# Reading an antibody interface on an OmpA family protein

The surface covered here belongs to an OmpA family protein from Myxococcales. It consists of a short helical stretch, the acidic loop that follows it, and a lysine-bearing loop further along the chain. The binder is an antibody Fv, numbered sequentially along each chain. All structures and outcomes here come from calculation, and no affinity has been measured.

Target sequence: MRTLLLPLAAILVLAATPSCKSKTGESETTAPPNADTAPPVTQDADEGKDPNKANVTIDPRIIELCGIDEPHFSFNSSSLSPQAKKTLDALATCFKTGKAVGKNMRLVGHTDPRGDEEYNLGLGQKRADSVGGYLKKRGLGSDRVETSSRGKMDATGSDDASWAQDRKVEILLAD

Starting antibody: VH: QVQLVQSGAEVKKPGSSVKVSCKASGYNFTKRLIHWVRQAPGQGLEWMGWIYPKNGQTQYNEKFKGRVTITADKSTSTAYMELSSLRSEDTAVYYCARLVQDSEYWGQGTTVTVSS VL: DIQMTQSPSSLSASVGDRVTITCKASQNINNYLAWYQQKPGKAPKSLISSATSLQSGVPSRFSGSGSGTDFTLTISSLQPEDFATYFCQQDYSSPPTFGQGTKVEIK

Predicted structure:
């Protein structure tokens, strides 16, 4: 009678979460220069490693409705850049008195895949609430802005650059 | 000057496919939606869908979902609409359009005739 | 889908006449209504957005009114270049939908 139950305790060391600081100056410029279509691409190489920085993306329908550009900017839970504030101010104005009056906004927070699911749901919610709080401070009523989190559910990243893309707040047109 | 220039007229047989092109110039192609709208002879306009060229995101009218595919080539600043399994009722003028508030531009239209 | 119903389907008018075209939505669309003008063989041209906002370069004889479900396009003094087909369009919910048009003809 074989009595050897070796539990292969795969002690999965969940030590993949510390941001390794590495000095990689990686800049993604893949298209030939074109004065009419060339986006400016300026991104700090360390931005991909800071789990507190998140991008903001805007629903293309909002971009069209409000006539704004979707600038590349990142968001830190402790501060908004002047560029981020300009974009969010334009959105608030558009939804308050512009073409989007009568429509509602959904803000959905996302994280990269590192860490447990409950922690990442909370982090995503905090990110969405920070953007939502700014919009409310600009006078967009709380009934006009719904915040939620998907945590790491949609995360697909496997390196610093793809993790940076996972970390975002989506600004969506509510249906 | 924003311009949307479409491919030429096409005559197609039932059951085939058509692919209409829309070349954009005078603005950053990746920053704005391109809509596709058609108009059957003597009838109103019918929205088919849009594409956001920056990331390829699309939305389709459910009437055409399964038969319409909208794509974009950022390197040529060109959007495409492909309609498959063509029927005689698909005979129409097909337009691409950039419908930004107070800044609307339409292509010249592409006549697609479906006949045997 | 939101149905857009225009009235009348056609009308005849003389230069200088006041022309009124109505558009009814099958449900509340707030002010998400646009008016387009189309001449034969041409792409549509936007006249009015958000029910009442006149587009740049559109003559002031054009005006829009209404909200909710009932909307009106008015041409205060019809000009020879205004003989065209007019469409209303909602962009409140997907898919955006158009009225069948109102043809304005010379009397």
């Amino acid at each position: 009678m074989r009595t050897l139950l070796l539990p292969l305790a795969a002690i999965l060391v969940l030590a993949a979460t510390p941001s390794c600081k590495s000095k990689t100056g990686e800049s993604e410029t893949t298209a030939p220069p074109n004065a009419d279509t060339a986006p400016p691409v300026t991104q700090d190489a360390d931005e991909g490693k800071d789990p507190n920085k998140a991008n903001v993306t805007i629903d293309p329908r909002i971009i069209e409705l409000c006539g704004i550009d979707e600038p590349h900017f990142s968001f830190n839970s402790s501060s908004l850049s002047p560029q981020a504030k300009k974009t969010l101010d334009a959105l608030a104005t558009c939804f308050k008195t512009g073409k989007a009056v009568g429509k509602n906004m959904r803000l959905v927070g996302h994280t990269d895949p590192r860490g447990d699911e409950e922690y990442n749901l909370g982090l995503g919610q905090k990110r969405a609430d920070s953007v939502g709080g700014y919009l409310k401070k600009r006078g967009l009523g709380s009934d006009r802005v719904e915040t939620s989190s998907r945590g790491k559910m949609d995360a697909t990243g496997s390196d610093d650059a793809s993790w940076a893309q996972d970390r975002k707040v989506e600004i969506l047109l509510a249906d | 000057q924003v311009q949307l220039v479409q491919s030429g007229a096409e005559v197609k047989k039932p059951g085939s496919s058509v692919k209409v092109s829309c070349k954009a110039s005078g603005y950053n192609f990746t920053k704005r939606l391109i809509h596709w709208v058609r108009q059957a002879p003597g009838q109103g306009l019918e929205w088919m869908g849009w594409i956001y060229p920056k990331n390829g995101q699309t939305q389709y009218n459910e009437k055409f979902k399964g038969r319409v595919t909208i794509t974009a080539d950022k390197s040529t600043s060109t959007a495409y609409m492909e309609l498959s399994s063509l029927r005689s009722e698909d005979t129409a003028v097909y337009y691409c359009a950039r419908l930004v508030q107070d800044s609307e531009y339409w292509g010249q239209g592409t006549t697609v005739t479906v006949s045997s | 889908d939101i149905q857009m119903t225009q009235s009348p389907s056609s009308l005849s008018a003389s230069v200088g006449d006041r022309v009124t075209i109505t558009c009814k939505a099958s449900q509340n669309i707030n002010n998400y209504l646009a008016w387009y003008q189309q001449k034969p063989g041409k792409a549509p041209k936007s006249l009015i957005s958000s029910a009442t906002s006149l587009q740049s370069g559109v003559p002031s004889r054009f005006s829009g009114s209404g909200s909710g479900t009932d909307f009106t396009l008015t041409i205060s003094s019809l000009q020879p270049e205004d003989f065209a087909t007019y469409f209303c369009q909602q962009d409140y919910s997907s898919p955006p939908t158009f009225g069948q048009g109102t043809k304005v003809e010379i009397k």

At the outset, the heavy chain lies over target P60 through E70, while the light chain meets target K99 through K103. Each mutant is made from and compared with the incumbent, the best design up to that point.

## The heavy-chain loops

What does heavy-chain R32H do in CDR-H1? It is predicted to impair binding severely. Arginine forms a salt bridge with target D69 and a hydrogen bond to the backbone of target I68, whereas the mutant has no dependable placement on the target. Histidine is shorter and mostly uncharged, so it probably cannot do both jobs.

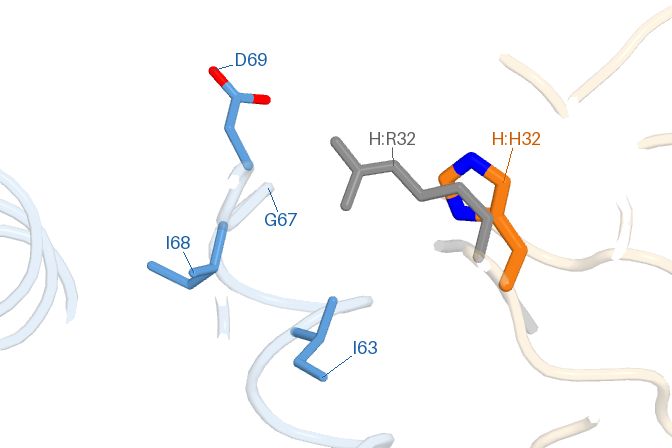
Heavy-chain R32H beside target I63, G67, I68 and D69, with the old side chain gray, the new one orange and target residues blue. In every panel, a dashed line is a polar contact in that particular model; the description keeps to bonds found in a majority of the models.

How does heavy-chain Y52F fare in CDR-H2? The calculation disfavors it. Tyrosine rests against target P60 and hydrogen-bonds to target E70. Phenylalanine keeps the ring but lacks the hydroxyl, which may be why this complex cannot be modelled with confidence.

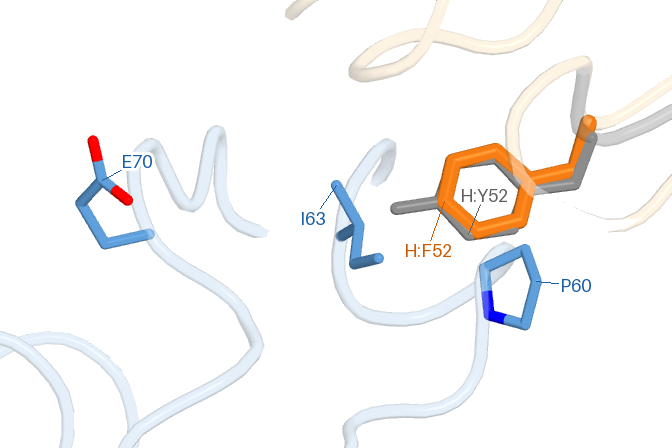
Heavy-chain Y52F with target P60, I63 and E70.

What follows from heavy-chain E104A in CDR-H3? It is predicted to destabilize the complex greatly. The glutamate has no lasting contact with the target, yet the alanine mutant finds no reliable binding arrangement. The contacts do not explain this, although E104 might support the shape of its loop.

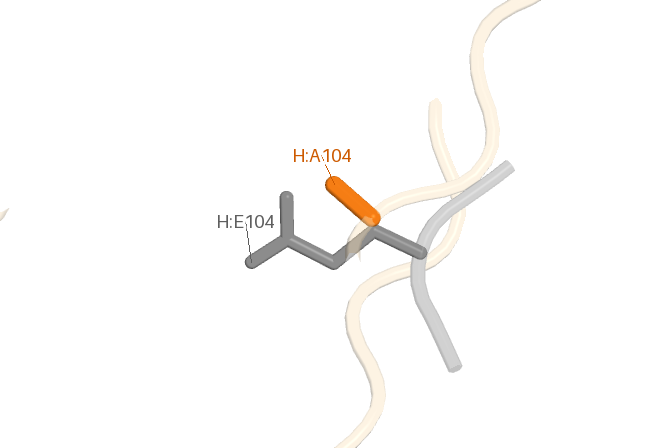
Heavy-chain E104A, with no target residue near enough to draw.

What is the effect of heavy-chain K31E in CDR-H1? It is expected to hurt badly. Lysine only grazes target I63 and D69, but with glutamate the antibody's placement becomes uncertain. A plausible cause is repulsion between the new negative charge and D69.

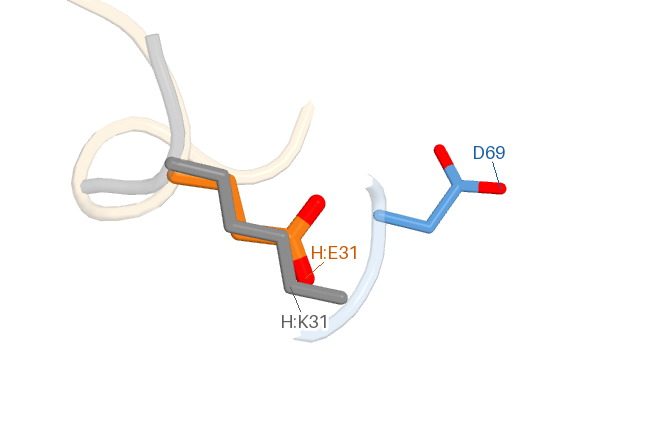
Heavy-chain K31E beside target D69.

## The first loop of each chain

How does light-chain N30D in CDR-L1 turn out? It is predicted to diminish binding sharply. Asparagine holds no regular contact with the target, and the mutant yields no trustworthy model of the complex. Aspartate adds a negative charge with little difference in shape, but the contacts do not reveal why that should matter.

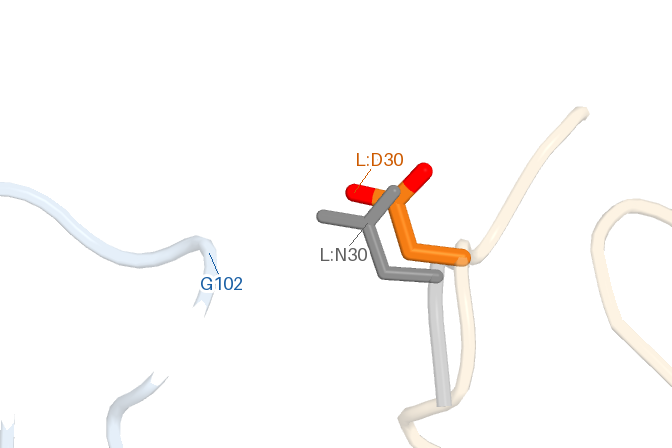
Light-chain N30D near target G102, with the mutant overlaid on the earlier design's pose.

What happens with heavy-chain Y27S in CDR-H1? It is predicted to boost binding greatly. Neither side chain stays in touch with the target, but the antibody shifts. Heavy-chain R32 now lies against target G67 and hydrogen-bonds to its backbone, and heavy-chain D102 gains a salt bridge with target K99. Removing the bulky ring may let the loops settle differently. This mutant becomes the incumbent, and S27 is carried forward.

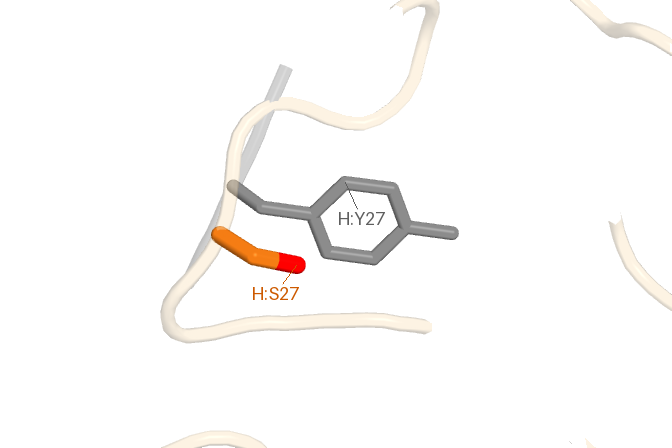
Heavy-chain Y27S, with no target residue within drawing range.

What does heavy-chain R32H do alongside S27? The calculation strongly disfavors it. Arginine here lies against target G67, bonds to the backbones of G67 and I68, and pairs with D69. Histidine again leaves the complex without a dependable structure, suggesting that arginine's reach and charge matter in both backgrounds.

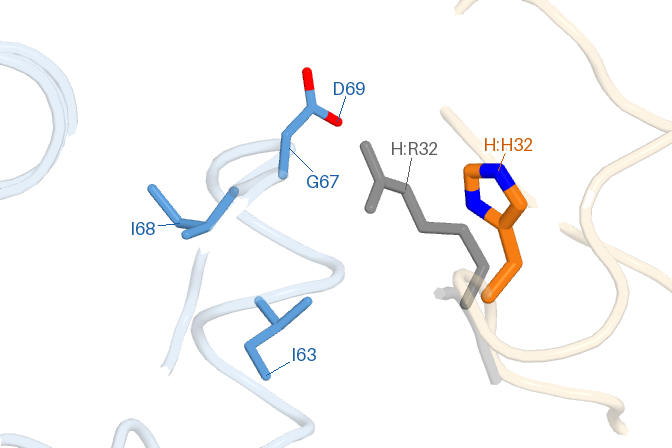
Heavy-chain R32H with target I63, G67, I68 and D69, the mutant overlaid on the earlier design's pose.

## The two target loops

What comes of light-chain Y92W in CDR-L3? It is predicted to stabilize the complex substantially. Tyrosine offers only a hydrogen bond from its own backbone to target K103. Tryptophan keeps that bond and, as the antibody shifts, also presses against target G102 and K103. Its broader ring probably suits the exposed glycine backbone and the lysine's hydrocarbon stem. The incumbent now carries both heavy-chain S27 and light-chain W92.

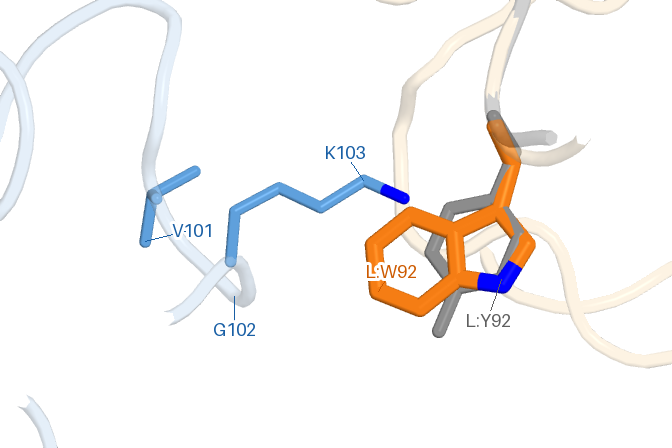
Light-chain Y92W beside target V101, G102 and K103.

How does heavy-chain R32K compare? It is predicted to impair binding heavily. The incumbent's arginine engages target G67, the I68 backbone and D69, while lysine keeps no stable contact and the antibody sits differently. Positive charge alone seems insufficient. Arginine's flat guanidinium group can donate hydrogen bonds in several directions over a span that neither lysine nor histidine matches.

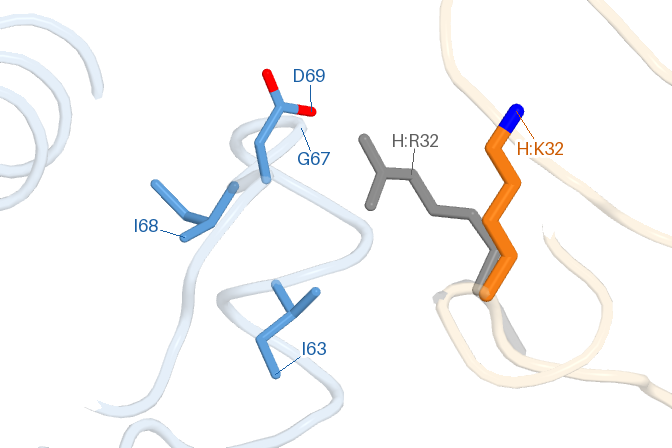
Heavy-chain R32K with target I63, G67, I68 and D69.

## CDR-H2 and its neighboring loop

What does heavy-chain Q57I bring to CDR-H2? It is expected to hurt. Glutamine lies against target P60. With isoleucine the antibody shifts, that contact disappears, and the side chain merely brushes target I11, far away in sequence. A rigid, branched side chain may fit the proline less well than flexible glutamine does.

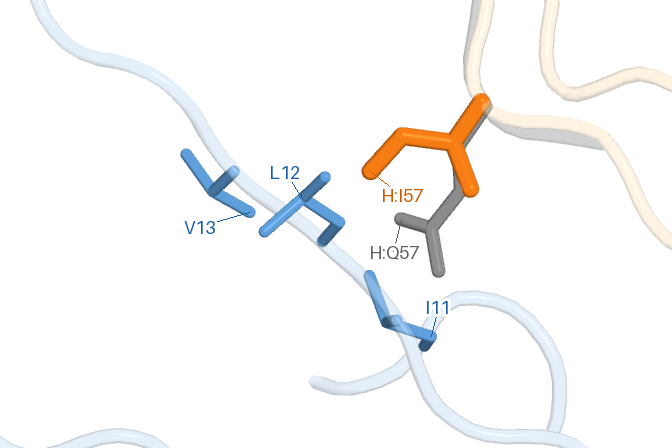
Heavy-chain Q57I near target I11, L12 and V13, with the old binder overlaid on the new pose.

Where does heavy-chain K54Q, also in CDR-H2, lead? Predicted binding is about the same, and the incumbent stays. K54 pairs with target E70 in the starting design, but in the incumbent it rests on target H72. Glutamine only skims H72 in a different binding arrangement, so the lysine's charge appears dispensable here.

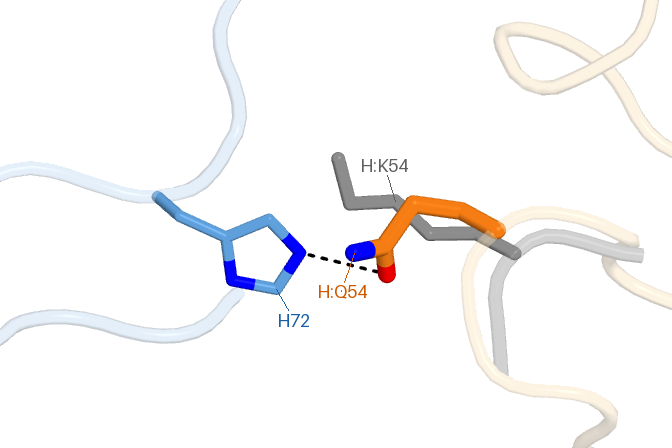
Heavy-chain K54Q beside target H72.

What about heavy-chain K31R in CDR-H1? The calculation is essentially indifferent, so K31 remains. The antibody shifts, but arginine grazes target I63 and D69 just as lysine does. Together with K31E, this suggests that either basic residue is acceptable beside the acidic loop, while an acid is not.

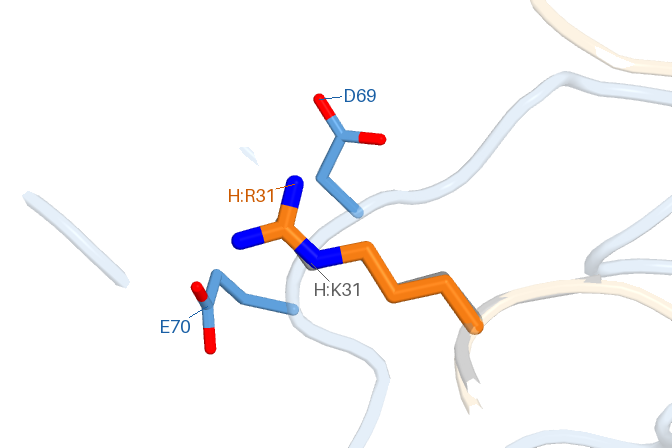
Heavy-chain K31R near target D69 and E70, with the old binder overlaid on the new pose.

What results from heavy-chain Y52D? It is predicted to destabilize the complex severely. The incumbent's tyrosine lies against target P60 and I63, though it no longer bonds to E70. The aspartate mutant cannot be placed reliably, probably because it removes the ring and sets a charge beside nonpolar residues. Phenylalanine's milder loss, in the starting background, fits a role for the ring.

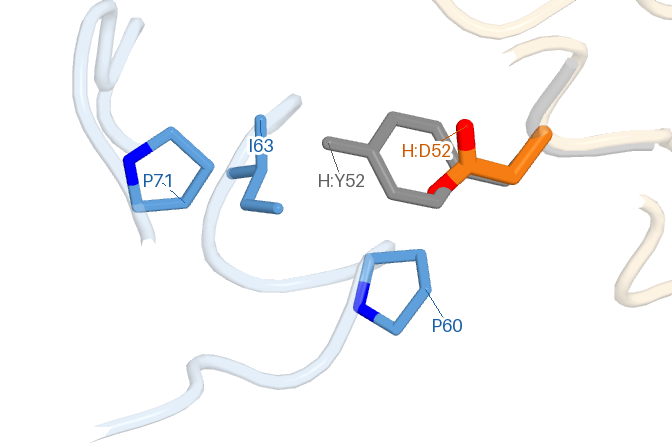
Heavy-chain Y52D with target P60, I63 and P71, the mutant overlaid on the earlier design's pose.

How is heavy-chain Q57F received? It is predicted to diminish binding markedly. Glutamine's close contact with target P60 dwindles to a light touch with phenylalanine, and the antibody shifts. Aromatic rings often stack well on proline, but both hydrophobic replacements here weaken that contact, suggesting that a slender, polar side chain fits better.

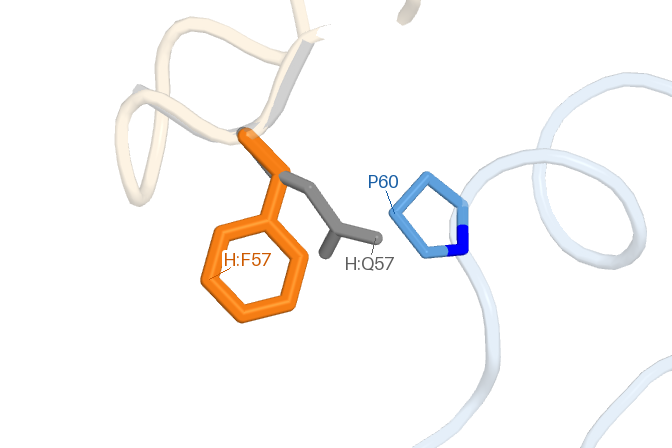
Heavy-chain Q57F beside target P60.

## Around target K103 and H72

What does light-chain W92N do? It is strongly disfavored by the calculation. Asparagine retains the backbone hydrogen bond to target K103 but loses tryptophan's packing against G102 and K103, and the antibody adopts another arrangement. All three residues seen here make that bond, so tryptophan's advantage probably lies in its ring.

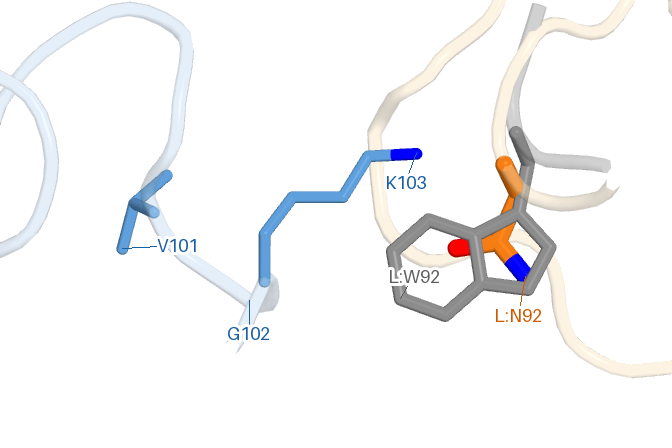
Light-chain W92N with target V101, G102 and K103.

What difference does heavy-chain K54M make? Binding is predicted to be largely unchanged, and the incumbent stands. Lysine rests on target H72, while methionine makes only glancing contact after a shift. A long, uncharged side chain seems to serve about as well as a charged one.

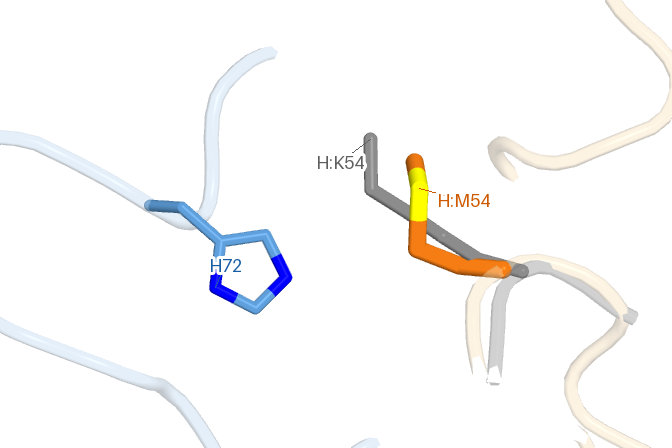
Heavy-chain K54M beside target H72.

How does heavy-chain K54N fare? It is expected neither to help nor to hurt appreciably, and it is not kept. The antibody shifts, and asparagine replaces lysine's packing on target H72 with a hydrogen bond to it. Packing, grazing and hydrogen bonding all give similar outcomes, which suggests that this contact contributes little.

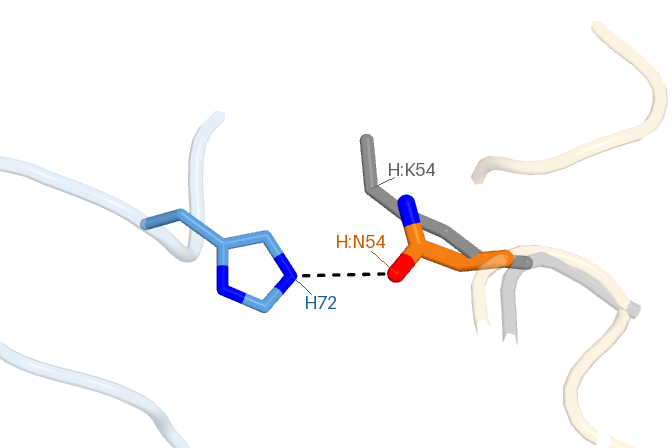
Heavy-chain K54N beside target H72.

## What this surface asks of a binder

The best design combines heavy-chain Y27S with light-chain Y92W. Its interface is modelled with confidence, and it is predicted to bind far better than the starting antibody.

Final antibody: VH: QVQLVQSGAEVKKPGSSVKVSCKASGSNFTKRLIHWVRQAPGQGLEWMGWIYPKNGQTQYNEKFKGRVTITADKSTSTAYMELSSLRSEDTAVYYCARLVQDSEYWGQGTTVTVSS VL: DIQMTQSPSSLSASVGDRVTITCKASQNINNYLAWYQQKPGKAPKSLISSATSLQSGVPSRFSGSGSGTDFTLTISSLQPEDFATYFCQQDWSSPPTFGQGTKVEIK

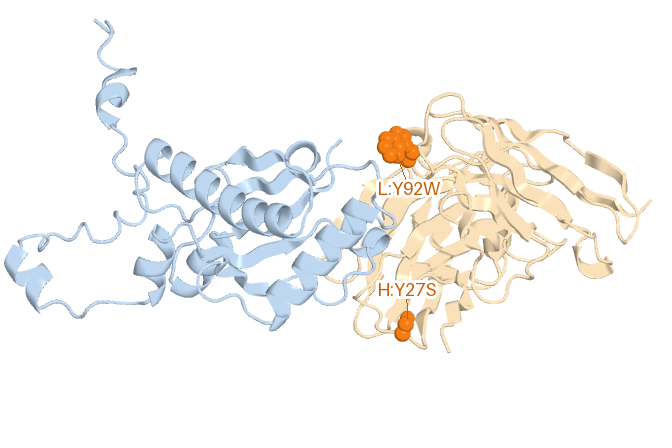
The whole final complex, with the target pale blue, the binder pale orange and the side chains that differ from the start as orange spheres.

At the target's acidic loop, the predictions favor arginine at heavy-chain 32, reaching G67, the I68 backbone and D69 together. On the helix, they favor tyrosine at heavy-chain 52 against P60 and I63, and glutamine at heavy-chain 57 against P60. Heavy-chain L33, H35, W50 and L99 also cover the helix, with H35 hydrogen-bonding to target E64, although no mutant tests them.

At the other target loop, the predictions favor the broad ring of tryptophan at light-chain 92 over G102 and K103. Light-chain Y32 bonds to the backbone of target K99 through V101, and heavy-chain D102 pairs with K99, both likewise untested.

Away from direct contact, the calculation prefers serine to tyrosine at heavy-chain 27 and favors retaining heavy-chain E104 and light-chain N30. Heavy-chain 54 accepts lysine, glutamine, methionine or asparagine, and heavy-chain 31 accepts lysine or arginine. The changes it argues against are acids at heavy-chain 31 or 52 or light-chain 30, loss of the hydroxyl at heavy-chain 52, histidine or lysine at heavy-chain 32, bulky hydrophobic residues at heavy-chain 57, and a small polar residue at light-chain 92.